# Fitting a nanobody to the β-strands of an ATP-binding protein

How can a few loops grip a surface made mostly of β-strands, where small hydrophobic side chains lie among threonines and charged residues? Covering the hydrophobic groups is favorable, but a polar group that loses its water needs a new partner. This is the problem a nanobody faces at our site on an ATP-binding protein from Microbacteriaceae.

Target sequence: MSAARTEFDVPATVESLDVVQDRFAVWWDALGIDDVRLRFGLETALAEIAANIVEHTRRTDREAGRGYTVVLDATADELVAVLTDNGRPADVDLRAVTMADVDEESGRGLALAIAALDRLEHRHEDGHNIWTLACSR

Starting nanobody: QVQLVQSGGGLVQAGGSLRLSCAASVRDVSLPYMGWYRQAPGKQRELVADINFSGWPNYADSGKGRFTISRDNAKNTVYLQMNRLKPEDTAVYYCHALVVSGGFSFAWGQGTQVTVSS

In silico complex, binder last:
Amino acid sequence: MSAARTEFDVPATVESLDVVQDRFAVWWDALGIDDVRLRFGLETALAEIAANIVEHTRRTDREAGRGYTVVLDATADELVAVLTDNGRPADVDLRAVTMADVDEESGRGLALAIAALDRLEHRHEDGHNIWTLACSR
Amino acid sequence: QVQLVQSGGGLVQAGGSLRLSCAASVRDVSLPYMGWYRQAPGKQRELVADINFSGWPNYADSGKGRFTISRDNAKNTVYLQMNRLKPEDTAVYYCHALVVSGGFSFAWGQGTQVTVSS
Repeated sequence: MSAARTEFDVPATVESLDVVQDRFAVWWDALGIDDVRLRFGLETALAEIAANIVEHTRRTDREAGRGYTVVLDATADELVAVLTDNGRPADVDLRAVTMADVDEESGRGLALAIAALDRLEHRHEDGHNIWTLACSR
Repeated sequence: QVQLVQSGGGLVQAGGSLRLSCAASVRDVSLPYMGWYRQAPGKQRELVADINFSGWPNYADSGKGRFTISRDNAKNTVYLQMNRLKPEDTAVYYCHALVVSGGFSFAWGQGTQVTVSS
């Protein structure tokens, strides 16, 4: 049984990244979880993936109306975030990221977030880039 | 398990119109995208249109300007209004949804034949 689920669409712009953070905070607070490391991992990964979507969209699509959908879902066993768009395949290689391979500022947050997650996946399927972030609660 | 139930296909003369409907039969999942694909005999399945939760549509070039997609989130239903139909629109049309409940999956409708005669 899902304890909480929220879904929202966001324009793929730098200005709208704050929407993702604000909606995450509301969702997180509603869960009542007192685990600062878990929050940090999921929140940071969500922010990094959202930023990657914005950068990819800006590089490949120059028009209004491009955006992505975020679903935040808490079940009894897992916290899950799924981000989707309908753009061209993203060229992120998640397997190449390690703590040793990132520079101090630009890549460190994603590496730390990966260490906190059970699952961070990307697929391009049926015209959508789909990012799944999951951790045990 | 999401089931997508389609209606609205059939035979129409070129220049005519059809409206396709597709309803999802479950609650307590998220459907970020719903839409339509089609497959003509001997061809690969191709996107026609999809639409996200907020109603932002995306159209393939083949139907752009002639087709309109919309959704009713209260009913978990997506619609495709097809105007000025051409013989090359003849295909089986499949309702499609991206389903999120924990993880993601895709759901497909049973398909409906659209035949456009000259």

The structures and the effects on binding are a prediction model's presumably sensible guesses, and none has been measured. Numbering runs sequentially along each chain and follows no antibody scheme.

At the start, CDR1 reaches from the target's R5 and E7 to its N86 and H128. CDR2 gathers around target D9, while CDR3 covers target V71, V82 and I130. This design is our first lead, and each candidate is made from the current lead and compared with it.

## 1. P32S/F106Y

Pairing P32S in CDR1 with F106Y in CDR3 is predicted to impair binding severely. In the lead, P32 rests on target T69, and F106 lies against target E125, D126, H128 and I130. The model cannot place the mutant reliably. Serine may loosen a loop that proline restrains, or the tyrosine hydroxyl may fit poorly, but the two effects cannot be separated.

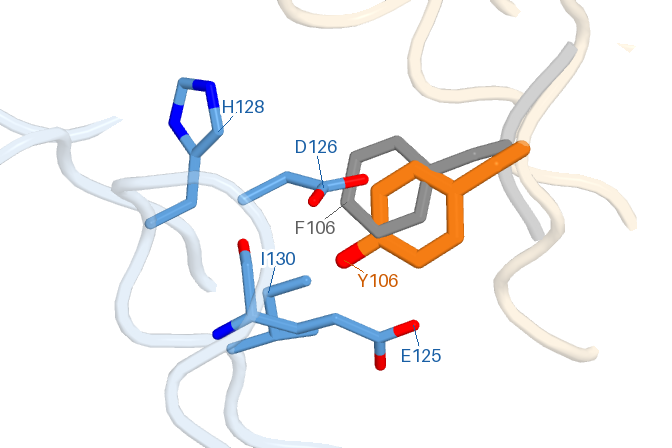
F106Y laid onto the earlier design's pose, with the old side chain gray, the new one orange, and target E125, D126, H128 and I130 blue. In every panel, a dashed line is a polar contact in that particular model; a bond that most other predictions lack is treated as absent in the text.

## 2. L98I/F104Y

The CDR3 pair L98I/F104Y scores far above the starting design and becomes the current lead. I98 keeps leucine's contacts with target T84 and I130 and adds target H128. Y104 stays on target I130 but loses phenylalanine's contact with target R123. Nearby, binder H96 settles against target D126, while binder F106 withdraws from target D126 and H128.

Isoleucine branches closer to the backbone than leucine and may fit this patch better, while tyrosine's hydroxyl may suit its polar rim. Neither mutation can be credited alone.

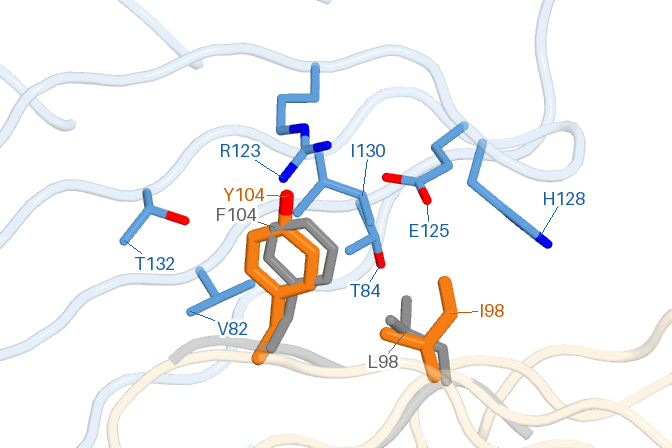
L98I and F104Y with target residues including T84, R123, H128 and I130.

## 3. N52K

N52K, in CDR2, is expected to reduce affinity sharply. Lysine looks like a natural partner for target D9, which N52 touches, yet K52 leaves it to contact target G67 and hydrogen bond to target N86. Other contacts shift too: binder F53 gains a backbone hydrogen bond to target D9, but binder H96 loses its hold on target D126. The longer side chain seems to unsettle the fit without earning a salt bridge.

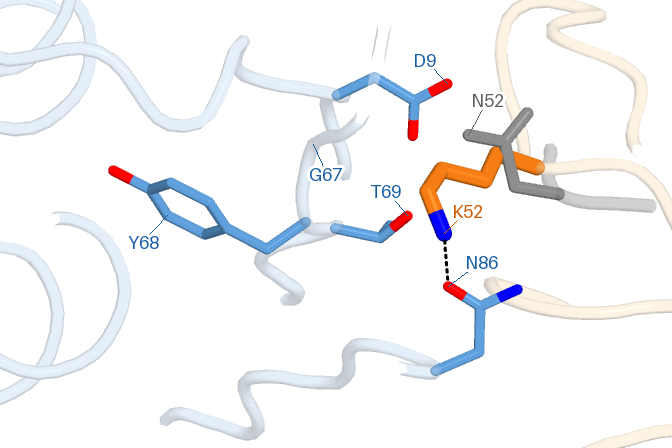
N52K beside target D9, G67, Y68, T69 and N86.

## 4. F53L

With F53L in CDR2, the candidate scores far below the current lead. F53 lies against target E7, whereas the leucine variant has no dependable modelled position. Leucine keeps the hydrophobic character in a smaller, branched shape, and the old contact alone does not explain so large a loss in this background.

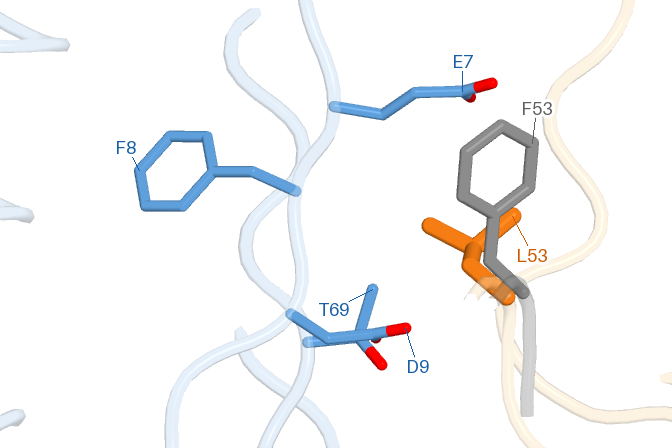
F53L near target E7, F8, D9 and T69.

## 5. S30T

The model makes the CDR1 mutant S30T much less likely to bind. In the lead, S30 hydrogen bonds to target R5 and E7 and touches target V71. With threonine, no convincing complex emerges. Since the hydroxyl is retained, the added methyl group may crowd the site or turn that hydroxyl away from its partners.

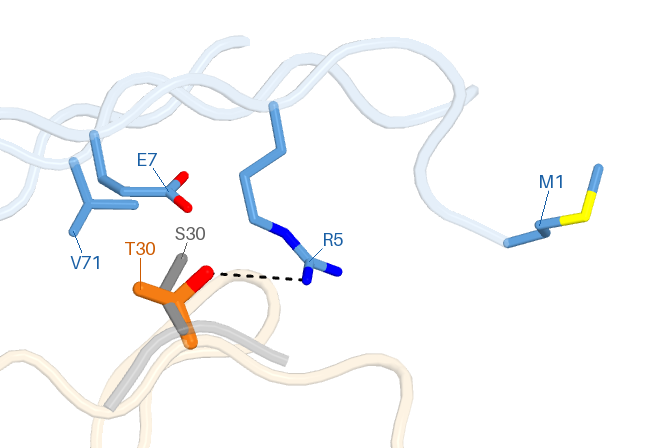
S30T with target M1, R5, E7 and V71.

## 6. F53G/S101A/Y104H

F53G in CDR2, together with S101A/Y104H in CDR3, is predicted to destabilize the complex greatly. Before mutation, F53 meets target E7, Y104 covers target I130, and S101 only grazes target R5 and D73. The mutant's placement is too uncertain to give new contacts. Removing one aromatic ring and shrinking another plausibly costs buried surface, though no single mutation can be blamed.

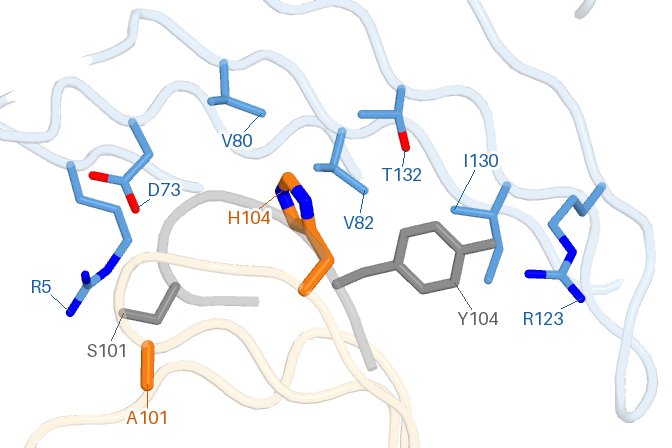
Y104H and S101A superimposed on the earlier design's pose, with target residues including R5, D73, R123 and I130.

## 7. Y33E

Y33E, in CDR1, scores far below the current lead. The tyrosine spreads across target T84, D85, N86 and H128, and without it the model finds no reliable arrangement. Glutamate lacks the broad ring that probably makes this packing possible. It may also be repelled by target D85.

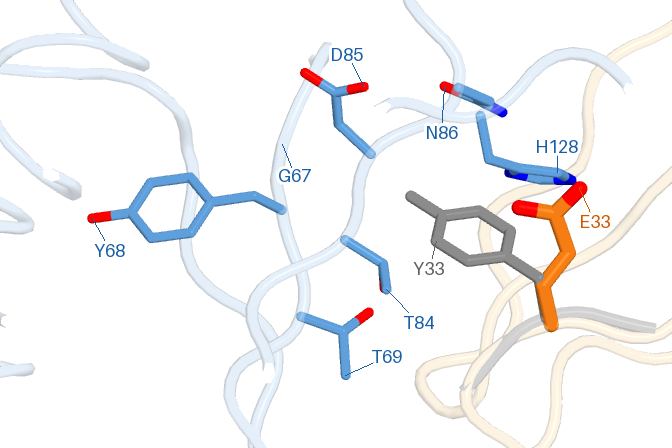
Y33E laid onto the earlier design's pose, with target residues including T84, D85, N86 and H128.

## 8. P32A/F53L

Combining P32A in CDR1 with F53L in CDR2 is expected to reduce affinity, so the lead stands. A32 touches target T69, as proline does. L53 keeps target E7, extends to target F8, D9 and T69, and makes a backbone hydrogen bond to that aspartate. However, binder H96 loses its packing and hydrogen bond with target D126, which may offset the local gains.

The predicted loss is milder than for F53L alone, suggesting that leucine's fit depends on CDR1.

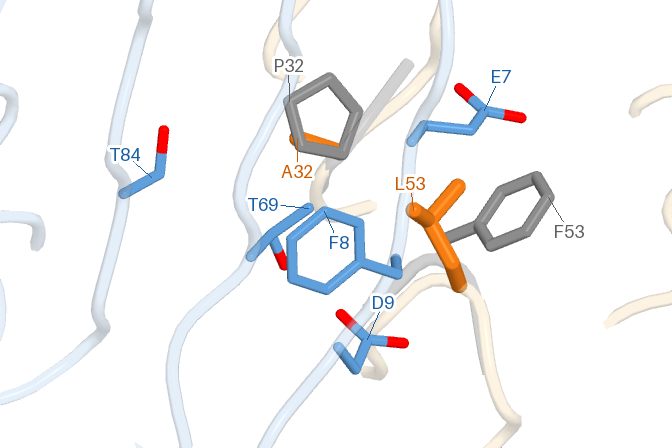
P32A and F53L with target E7, F8, D9, T69 and T84.

## 9. G102L

G102L, in CDR3, is predicted to improve binding and is carried forward. Glycine offers only a backbone hydrogen bond to target D73. Leucine preserves it and lays a side chain against target D73, T75 and V80, and this added packing is the likeliest source of the gain.

Elsewhere, binder D28 picks up contacts with target M1 and S2, and binder S101 replaces binder S30 as a hydrogen-bond partner of target R5.

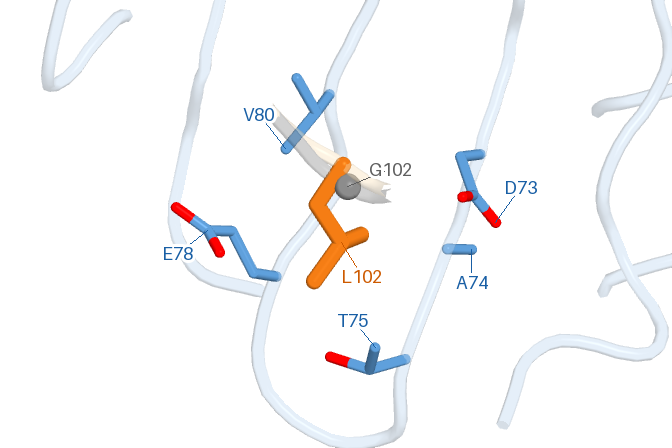
G102L beside target D73, A74, T75, E78 and V80.

## 10. F53Y/W56N/Y104S

A candidate carrying F53Y/W56N in CDR2 and Y104S in CDR3 is, by the model, far less likely to bind. In the lead, F53 touches target E7, W56 covers target D9, V10 and P11, and Y104 rests on target I130. The mutant cannot be positioned with confidence. Replacing two large rings with small polar groups probably strips packing from separate parts of the site, though F53Y may contribute too.

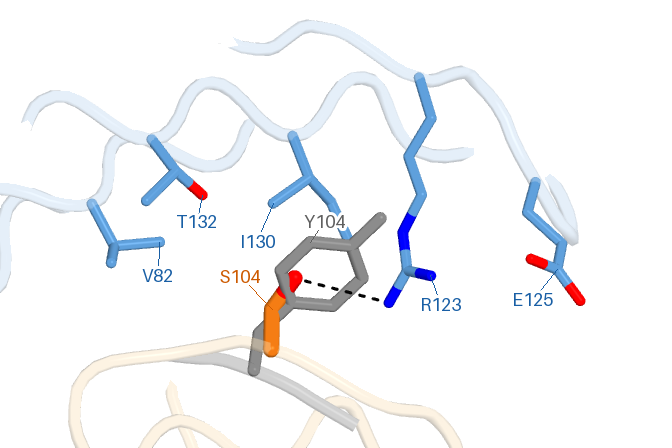
Y104S with target V82, R123, E125, I130 and T132.

## 11. D28E

D28E, in CDR1, scores about level with the current lead and is not adopted. E28 retains the backbone hydrogen bond to target R5, but gives up aspartate's salt bridge to that arginine and its contacts with target M1 and S2. Binder N52 also loses a hydrogen bond to target D9. These interactions appear to add little, perhaps because water competes well for the polar groups.

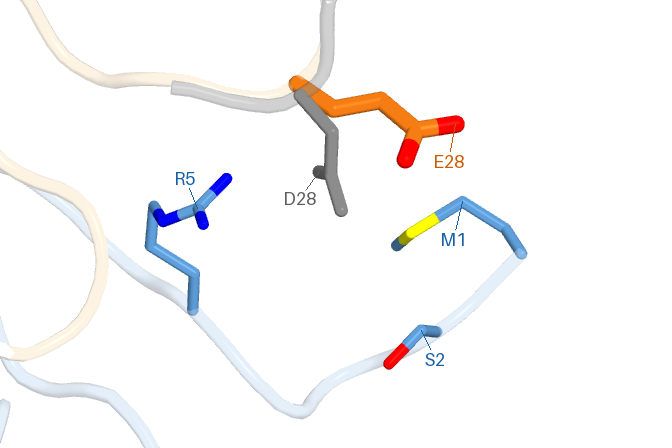
D28E near target M1, S2 and R5.

## 12. L31K

The CDR1 mutation L31K is predicted to impair binding severely. L31 only brushes target E7, yet the lysine variant yields no trustworthy complex. Direct contacts do not explain this. One possibility is that a bulky, uncharged residue here supports the shape of the loop.

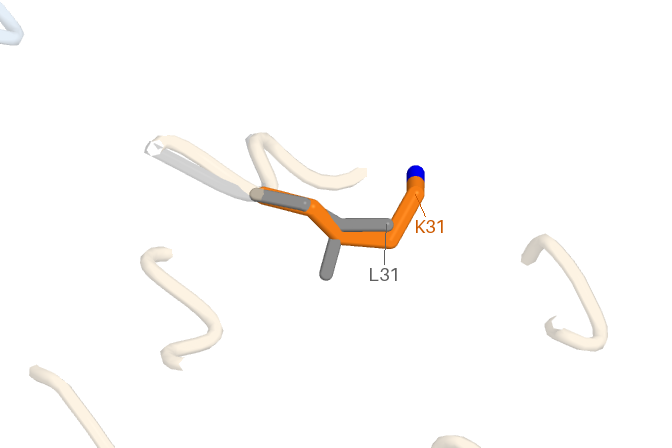
L31K, with no target residue close enough to be drawn.

## 13. Y33Q/S54N

Affinity is expected to fall steeply with Y33Q in CDR1 and S54N in CDR2. The mutations replace the ring lying over target T84, D85, N86 and H128, and the serine that hydrogen bonds to target D9 through both backbone and side chain. No reliable new contacts can be read. Loss of the ring would fit the Y33E result, but asparagine may also be too large beside the aspartate.

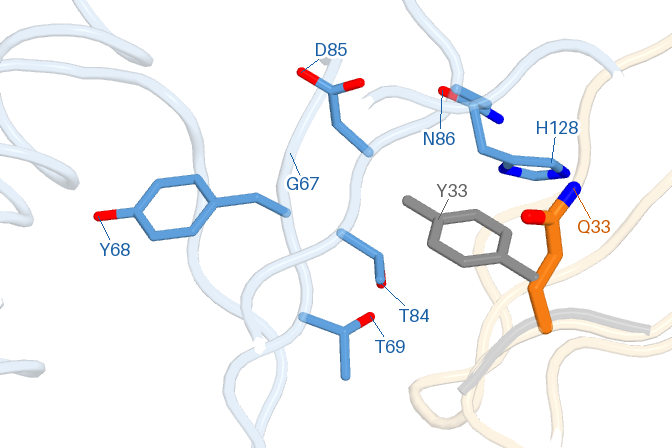
Y33Q superimposed on the earlier design's pose, with target residues including T84, D85, N86 and H128.

## 14. Y33H/N52K

Y33H in CDR1 plus N52K in CDR2 scores far below the current lead. H33 hydrogen bonds to target T84 and H128, but of tyrosine's packing partners it keeps only the latter. K52 still touches target D9 and reaches target G67 and N86, yet loses asparagine's hydrogen bond to the aspartate.

Binder D50 and W56 also gain hydrogen bonds, while binder D28 releases target M1 and S2. The new polar contacts apparently fail to repay what is lost.

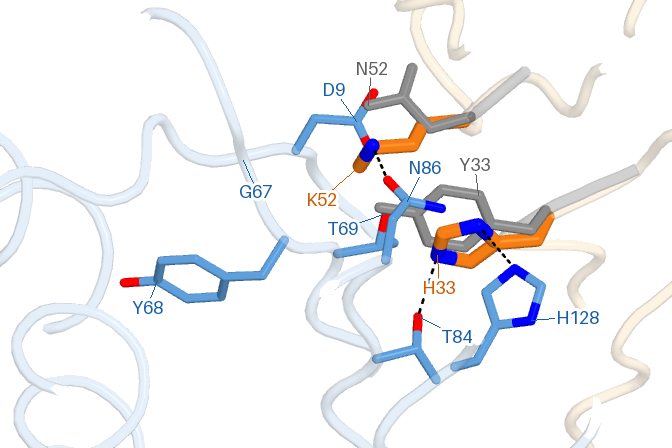
Y33H and N52K with target residues including D9, G67, T84, N86 and H128.

## 15. L31Y/F53L/F106I

With one mutation in each CDR, L31Y/F53L/F106I is predicted to stabilize the complex and becomes the current lead. Where F53 meets only target E7, L53 also lies against target F8, D9 and T69 and makes a backbone hydrogen bond to the aspartate. Y31 trades leucine's faint touch on target E7 for no lasting contact. I106 merely skims target E125 and D126, whereas F106 rests on both and on target I130.

Elsewhere, binder P32, Y37 and D50 gain contacts with target T84, D126 and H128, respectively, while binder D28 and N52 lose hydrogen bonds. Similar L53 contacts appear in candidate 8, so the surrounding sequence, which now includes L102, probably decides whether they pay off. No one mutation can claim the gain.

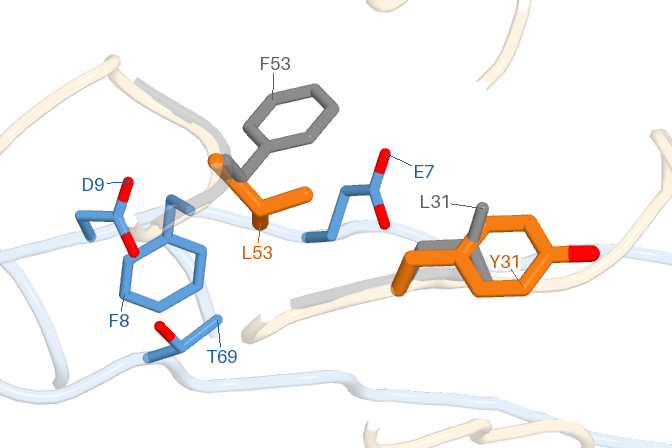
F53L and L31Y with target E7, F8, D9 and T69.

## 16. V29A/G103T/I106L

Predicted binding is essentially unchanged by V29A in CDR1 with G103T/I106L in CDR3, and the lead is retained. A29, like valine, hardly reaches target R5. T103 extends glycine's glancing contacts with target V80 and V82 to target R119 and T132, and L106 sits more firmly on target E125. Other changes may cancel: binder L102 gains target A74, for example, while binder P32 and I98 lose target T84.

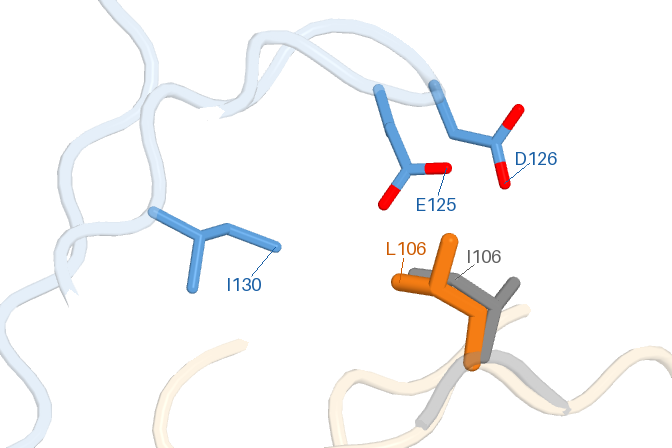
I106L beside target E125, D126 and I130.

## 17. Y33D/N52G/S54G

Y33D in CDR1, joined by N52G/S54G in CDR2, is predicted to destabilize the complex greatly. The lead's Y33 covers the patch around target T84 and D85, while its N52 and S54 meet target D9. The model cannot settle on a placement for the mutant. Losing the ring, adding a charge near target D85 and making CDR2 more flexible could all contribute.

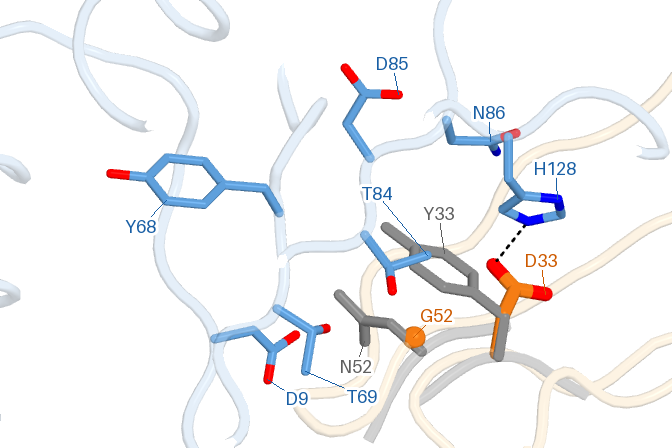
Y33D and N52G with target residues including D9, T84, D85, N86 and H128.

## What this target wants from a binder

The best design overall is candidate 15, which carries L31Y/F53L/L98I/G102L/F104Y/F106I. It scores far above the starting nanobody, and its interface is predicted with confidence.

Final nanobody: QVQLVQSGGGLVQAGGSLRLSCAASVRDVSYPYMGWYRQAPGKQRELVADINLSGWPNYADSGKGRFTISRDNAKNTVYLQMNRLKPEDTAVYYCHAIVVSLGYSIAWGQGTQVTVSS

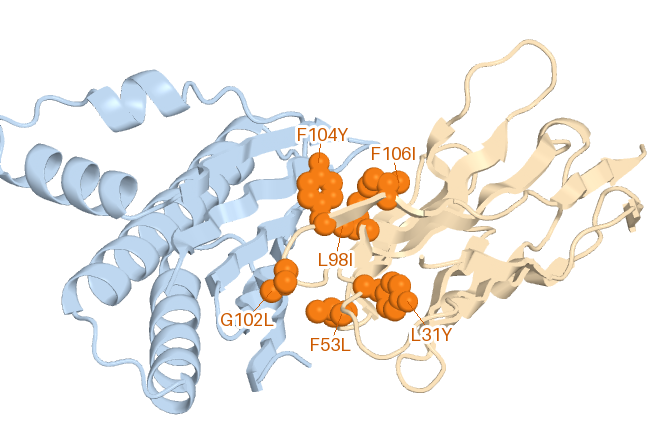
The whole final complex, with the target pale blue, the binder pale orange and the side chains that differ from the start as orange spheres.

The predictions favor branched hydrophobic side chains in CDR3 over the strands: I98 on target T84, H128 and I130, V100 on target V71 and V82, and L102 on target D73, T75 and V80. Among the retained mutations, only G102L shows a predicted benefit on its own. Aromatic rings cover other patches, with Y33 around target T84 and N86, W56 over target D9 to P11, and Y104 on target R123, E125 and I130. Every candidate that replaces Y33 scores far lower.

Near target E7 and D9, the model prefers the binder's compact polar S30, N52 and S54, while L53 is favored only in a suitable background. Binder Y37, D50 and H96 supply hydrogen bonds around target N86, D126 and H128. Binder positions 28, 29, 103 and 106 appear to tolerate some modest changes.

The predictions argue against lysine at binder position 31 or 52, threonine at 30, and smaller polar replacements for the rings at 33, 56 and 104, although the last two are reduced only in combinations. On this surface, a nearby opposite charge or an extra hydrogen bond seems to count for less than a side chain of the proper shape.